# Design review: a minibinder for a phage ABA sandwich domain-containing protein

The target was a phage ABA sandwich domain-containing protein.

Target sequence: MKKYNCNNTLEYVHEAARMCRAFDKCNGCDGCPLVKKSCCGIFDVTPEHIRRVQAWSDNHPEITLTGKQVEIFKALNLLGFRYIAKDSDGAVYAFTERPGKGLEAWGGNGEYFSVKVLRSEVSAAISALVNWSDEEPLCIAEALEQAEEANP

Starting binder sequence: QVETFYLRDDITATIEGNKARVRDADNEPPSPKATLASNSEDYIIVRVETEDGRPFRLDINLKKGTASILFNDGSERETVEFEEVEEEN

A model of the two together, with the target as the first chain:
């Protein structure tokens, strides 16, 4: 898991851009730490902005996929699955709709399946990307997008 | 408040507060260990461990009126319509 130092100018720009893209996928800039009175402050590089981007970066580790994991995720995405999550007992599921984190398991109204039905090397490759400690499910589309940006 | 879900002839699930109990007629007493793993307005998840069986989870979808039985090893999935009985104290 790569940790960025936002006091380094290039790493700050990298993480601020990644943060901006993450918010854009949800509700545009609603809730973004750098928005001030409906204006984007991404280019007003102040100590406070650096601190806010650093805090966001520390809580949203970058997802890095191997080439095989990219292929697996592309196949899952083609089949209509959008999210991966791991329960407290270690069981891993792929979901068609965003699941919610419950007391010991992820659940929701969409279709899902246990990745253990897949070949063991595929199941293990998926399982390695998720933990019960995650407060949000792994979004397949976001992971693929990050992999494309890393290897244009 | 006690809610009971009849999933199959041999499986019932009872939810009371933060506790869950499952009766599985294919397994002799004692009753299997059941844990309420999620409880929301739209769905309930119970994790079940049996002495001689495979661990499985019950996914009770309150919106669809169905329950899914999914074994942790992924070997079987079964979806049924459930009957719910609610008791008020």
């Amino acid at each position: 898991m790569k940790k960025y130092n936002c006091n380094n100018t290039l790493e700050y720009v990298h993480e601020a851009a990644r943060m901006c893209r993450a918010f854009d996928k949800c509700n545009g800039c609603d809730g973004c730490p750098l928005v001030k009175k409906s204006c984007c402050g991404i280019f007003d590089v102040t100590p406070e902005h650096i601190r806010r981007v650093q805090a966001w970066s520390d809580n949203h580790p970058e997802i890095t996929l191997t080439g095989k994991q990219v292929e697996i995720f592309k196949a899952l995405n083609l089949l209509g699955f959008r999210y991966i999550a791991k329960d407290s007992d270690g069981a891993v599921y792929a979901f068609t709709e965003r699941p919610g984190k419950g007391l010991e398991a992820w659940g929701g109204n969409g279709e899902y399946f246990s990745v253990k039905v897949l070949r063991s090397e595929v199941s293990a490759a998926i399982s390695a990307l998720v933990n019960w400690s995650d407060e949000e499910p792994l979004c397949i589309a976001e992971a693929l997008e990050q992999a494309e940006e890393a290897n244009p | 408040q006690v809610e009971t879900f009849y999933l199959r002839d041999d499986i019932t699930a009872t939810i009371e507060g933060n506790k869950a109990r499952v009766r599985d007629a294919d397994n002799e007493p004692p009753s299997p260990k059941a844990t309420l793993a999620s409880n929301s307005e739209d769905y309930i998840i119970v994790r079940v461990e049996t002495e001689d069986g495979r661990p499985f989870r019950l996914d009770i979808n309150l919106k669809k009126g169905t329950a899914s039985i999914l074994f942790n090893d992924g070997s079987e999935r079964e979806t049924v319509e459930f009957e719910e009985v609610e008791e008020e104290n």

Every structure and every change in binding described here was computed by a prediction model, and none was measured.

## The binder's strand 4 and the target loop around E104

Step 1, A37V/R57W, ranked far lower than the starting design. The binder's A37 had formed backbone hydrogen bonds with target L103, E104 and A105. Its R57 had made a salt bridge to target D87, lain against Y93 and Y112, and hydrogen-bonded to Y112 and the W106 backbone. The variant could not be placed reliably. Valine may have crowded the backbone pairing, or tryptophan may have left D87 without a partner, but the two effects could not be separated.

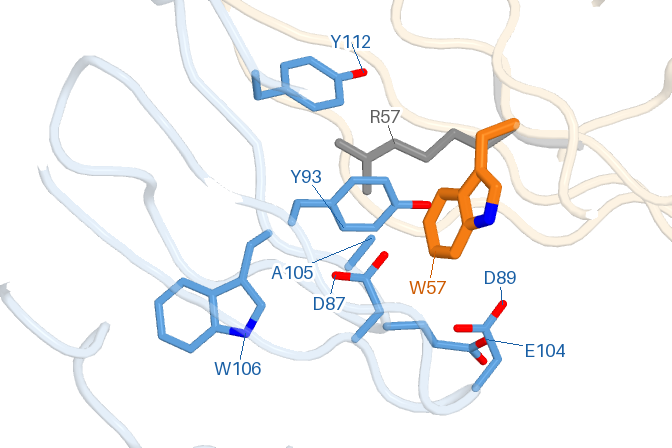
R57W is overlaid on the earlier pose near target D87, Y93 and Y112, with the old side chain gray, the new one orange and target residues blue. Throughout, dashed lines are the polar contacts of just the one model drawn; a bond that most other predictions lack is treated as absent in the text.

Step 2, S38F, was predicted to bind better and became the current lead. Serine had only grazed the target, whereas phenylalanine rested against target G100, K101, G102 and G107. Glycines leave their backbone exposed, which probably gave the flat ring a surface to cover. Elsewhere, binder D73 reached target S114 and K116, while binder Y43 and R57 lost hydrogen bonds to the target backbone.

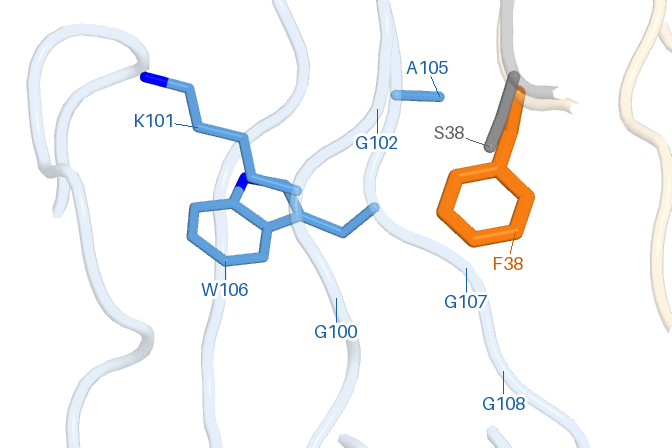
S38F is shown beside target G100, K101, G102 and G107.

Step 3 tried A37F/F38R, which ranked far below the current lead. The binder adopted a different pose. Position 37 gave up its backbone pairing and moved to target G107, G108 and N109, while R38 left the glycine-rich patch for target D87, Y93, W106 and Y112. Its new salt bridge to D87 apparently did not compensate for losing the original arrangement.

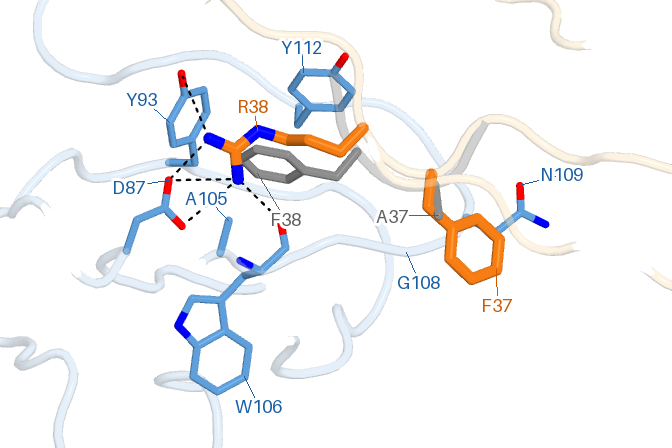
A37F/F38R is shown near target D87, Y93, G108 and Y112, with the old binder overlaid on the new pose.

## The binder's sheet and the target surface around D89 and Y112

In step 4, L70K/N72Q was predicted to bind worse. Binder K70 met target Y112 more fully than leucine had, but the longer Q72 lost asparagine's hydrogen bond to target K116. Binder D73 also lost its backbone hydrogen bond to target S114. New hydrogen bonds formed elsewhere, so the result suggested that the links around K116 mattered more.

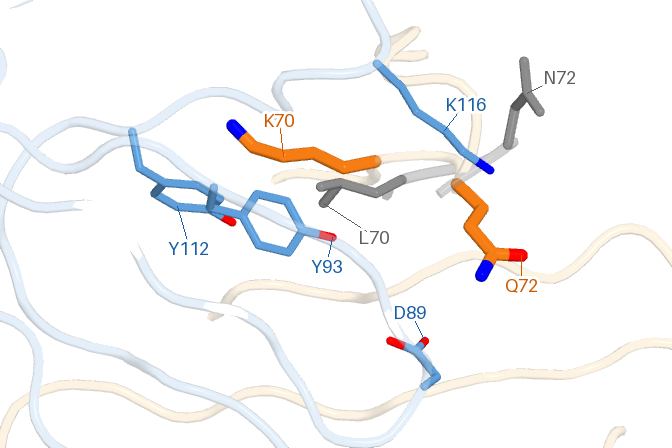
L70K/N72Q is shown with target D89, Y93, Y112 and K116.

Step 5, F56Y/F71I, ranked higher, and both replacements were carried forward. Neither binder position made consistent contact with the target before or after. The only gain was a hydrogen bond from binder D42 to target N109. A small adjustment of the binder's fold was possible, but the contacts offered no direct explanation.

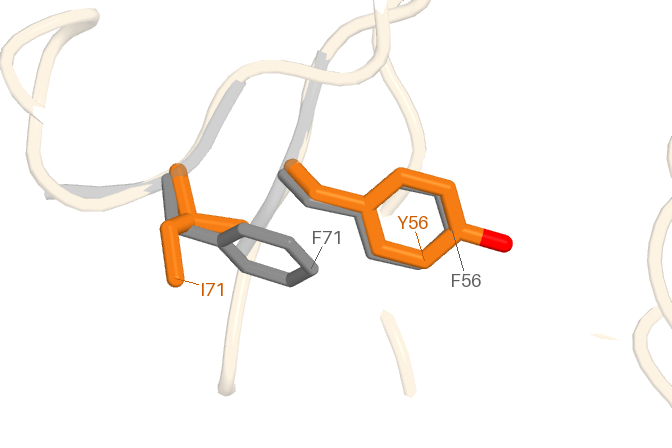
F56Y/F71I is shown, with no target residue near enough to be drawn.

With A37K/R77E in step 6, predicted binding was far worse. No dependable pose emerged. Lysine put a long, charged side chain at the binder's backbone pairing site. Glutamate removed binder R77, which had lain against target Y112 and hydrogen-bonded to its backbone, and its carboxylate could not donate that bond. Either replacement might have been responsible.

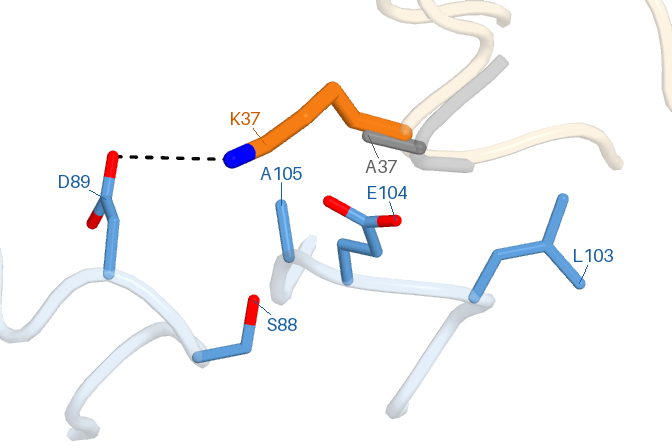
A37K is shown beside target L103, E104 and A105.

Step 7 introduced Y43F/R47K, which ranked higher and became the current lead. Binder Y43 had contacted target G108 and N109; without the hydroxyl, F43 settled against G107, G108 and Y112. K47 kept the salt bridges to target D89 and E104, although it lost arginine's packing and its hydrogen bonds to S88 and the E104 backbone. A positive charge thus seemed sufficient between the acids, but neither replacement could be credited alone.

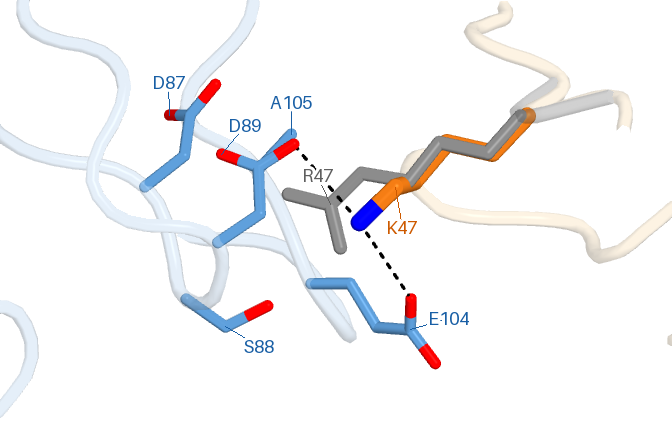
R47K is shown with target S88, D89 and E104.

Step 8, L36M/R57K, left the ranking about the same and was not kept. Binder M36 lay against target L103, which leucine had only brushed. K57 preserved the salt bridge to target D87 but lost contact with Y93, and binder F43 slipped off Y112. These gains and losses may have cancelled, with lysine supplying the charge that suited D87.

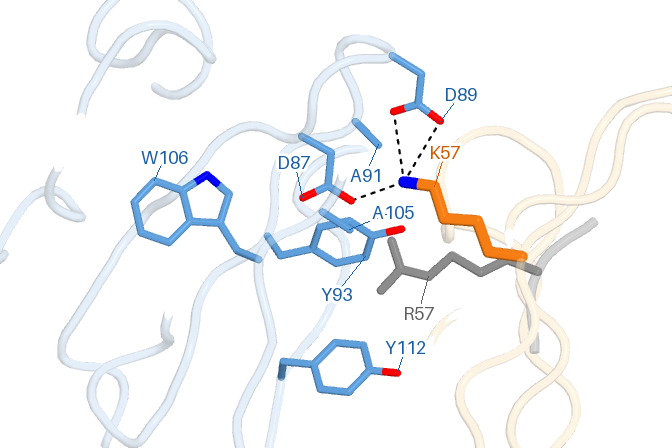
R57K is shown near target D87, Y93 and Y112.

## The interface from target N109 to K116

In step 9, D73I/R77N ranked far lower. Despite sitting near the like charge of target D89, binder D73 had made a salt bridge to K116, a backbone hydrogen bond to S114 and contact with A91. Neither I73 nor N77 stayed in touch with the target, so the hold on Y112 from position 77 went too. Binder K47 also exchanged target E104 for D87. Removing the acid and shortening the arginine probably released this edge of the interface.

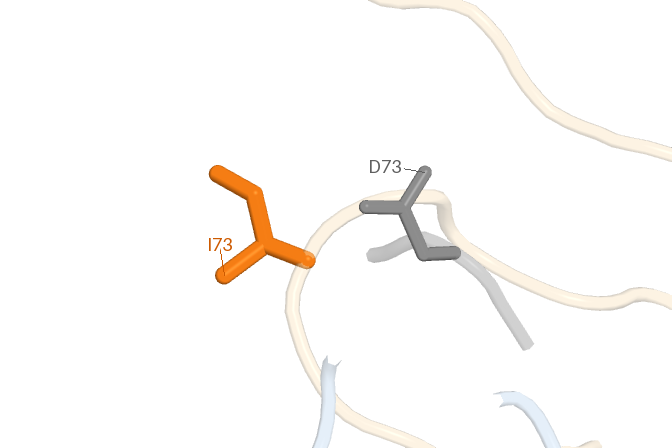
D73I is shown with the old binder overlaid on the new pose and no target residue close enough to draw.

Step 10, F43Y/R77A, was predicted to bind far worse. The restored binder tyrosine kept contact with target G108 but not G107 or Y112. Alanine at 77 no longer reached the target, and binder K47 lost its salt bridge to E104. Because earlier leads had carried Y43, losing R77 was the likelier main cause, though it was not tested alone.

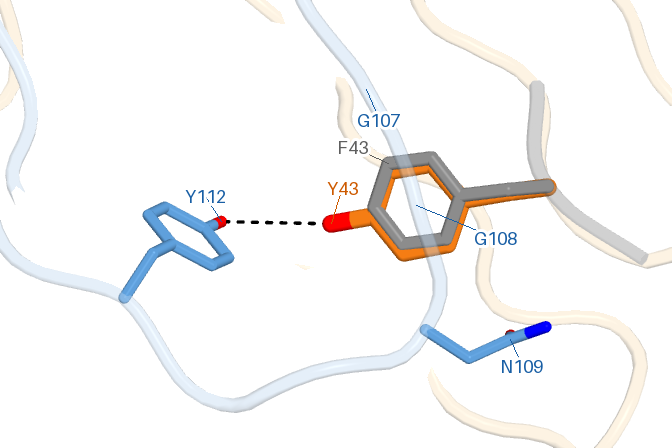
F43Y is shown beside target G107, G108, N109 and Y112.

N61Q/D73V, in step 11, fell far down the ranking. The model found no convincing placement for this variant. Binder N61 had made only glancing contact with target N109, whereas D73 had engaged A91, S114 and K116. Valine could not pair with the lysine's charge, which made it the more plausible culprit, in line with step 9.

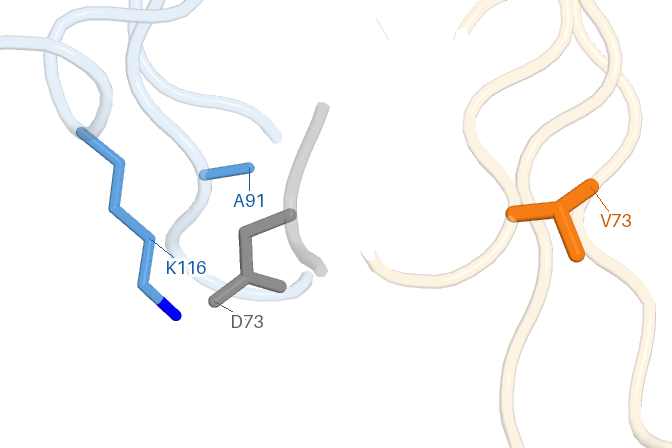
D73V is overlaid on the earlier pose beside target A91 and K116.

Step 12, D42M/S68D, made no appreciable difference to predicted binding, and the current lead stood. Binder M42 still hydrogen-bonded to target N109, now through its backbone, and position 68 remained at the fringe of target Y112. Binder F43 and N61 gained contacts with N109 to no evident benefit, suggesting that this rim was tolerant but had little to add.

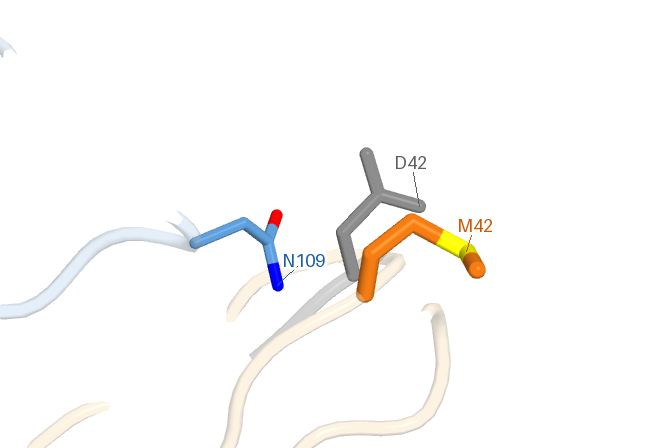
D42M is shown next to target N109.

## Binder position 75 and target K116 and V117

Step 13 brought D59E/S75R, which ranked far lower. Binder E59 retained the hydrogen bond to target Y112 and added packing there. S75 had sat against target K116; arginine instead hydrogen-bonded to that residue's backbone and reached V117. Meanwhile, binder N72 lost its hydrogen bond to K116, and K47 switched from target E104 to D87. The longer side chains may have shifted the binder off these established contacts.

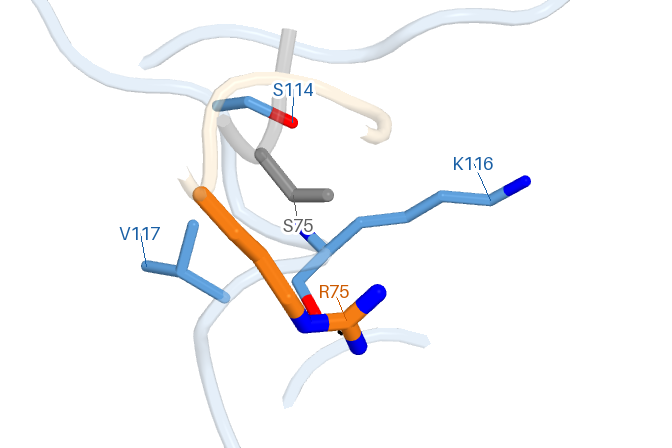
S75R is shown with target S114, K116 and V117.

In step 14, S75W alone was predicted to bind far worse. Tryptophan contacted target V117 in place of K116. Again binder N72 lost K116 and K47 traded E104 for D87, while F43 left target Y112. A single replacement had therefore altered contacts across the interface, perhaps because the broad ring could not fit without moving the binder.

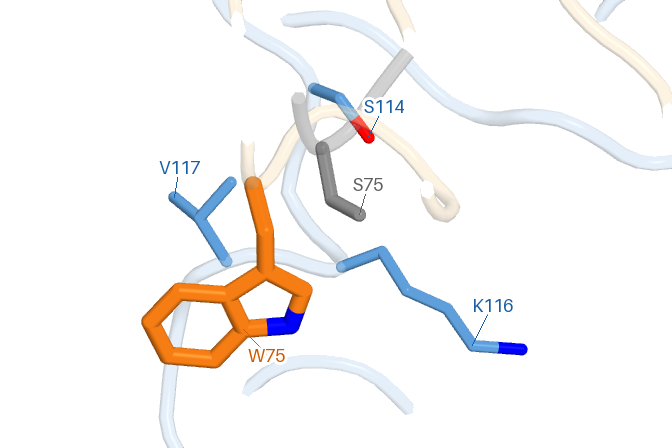
S75W is shown near target S114, K116 and V117.

Step 15, S75Y, ranked about level with the current lead and was not adopted. Tyrosine reached target V117 while keeping contact with K116. Binder D73 lost some packing against K116, but the N72 hydrogen bond and the K47 salt bridges survived. Position 75 could evidently hold a large ring, and preserving those contacts seemed to matter more than size alone.

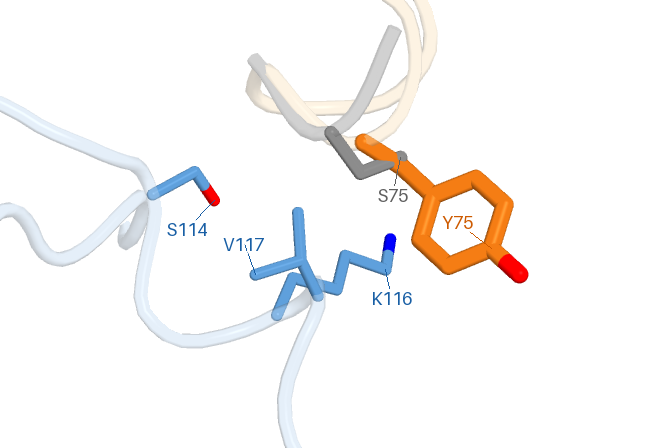
S75Y is shown alongside target S114, K116 and V117.

## The complete interface

The best design was the one from step 7. It carried S38F/Y43F/R47K/F56Y/F71I, ranked far higher than the start and had a confidently predicted interface.

Final binder sequence: QVETFYLRDDITATIEGNKARVRDADNEPPSPKATLAFNSEDFIIVKVETEDGRPYRLDINLKKGTASILINDGSERETVEFEEVEEEN

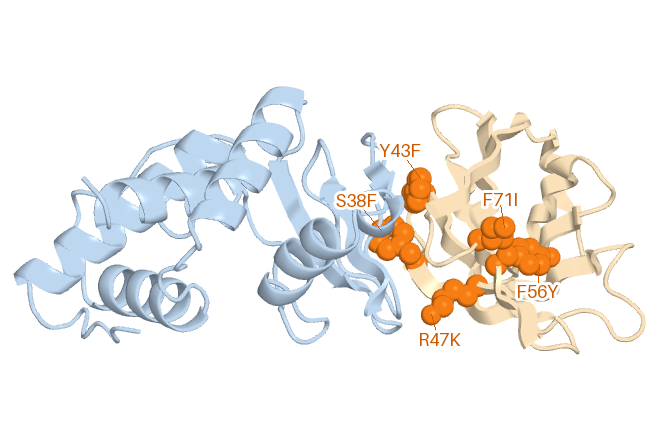
The whole final complex is shown with the target pale blue, the binder pale orange and side chains that differ from the start as orange spheres.

The predictions favored a binder that paired its backbone at A37 with target L103, E104 and A105 and laid aromatic rings over the neighboring glycines. F38 was the only gain traced to a single replacement, and F43 came as part of a favorable pair. Every variant with a larger residue at 37 ranked far lower, though each carried another change.

Charge matching was also favored: binder K47 between target D89 and E104, arginine or perhaps lysine at 57 facing D87, and D73 facing K116. Binder N72 and S75 supported the K116 site, while D59 and R77 held target Y112. Y56 and I71 helped as a pair for reasons that remained unclear.

The predictions argued against tryptophan at 75 and, on the evidence of paired replacements, against hydrophobic residues at 73, arginine at 38 or 75, and giving up R77. Extra contacts with target L103, N109 or V117 brought no net gain, whereas every variant in which binder K47 lost its salt bridge to target E104 ranked far lower.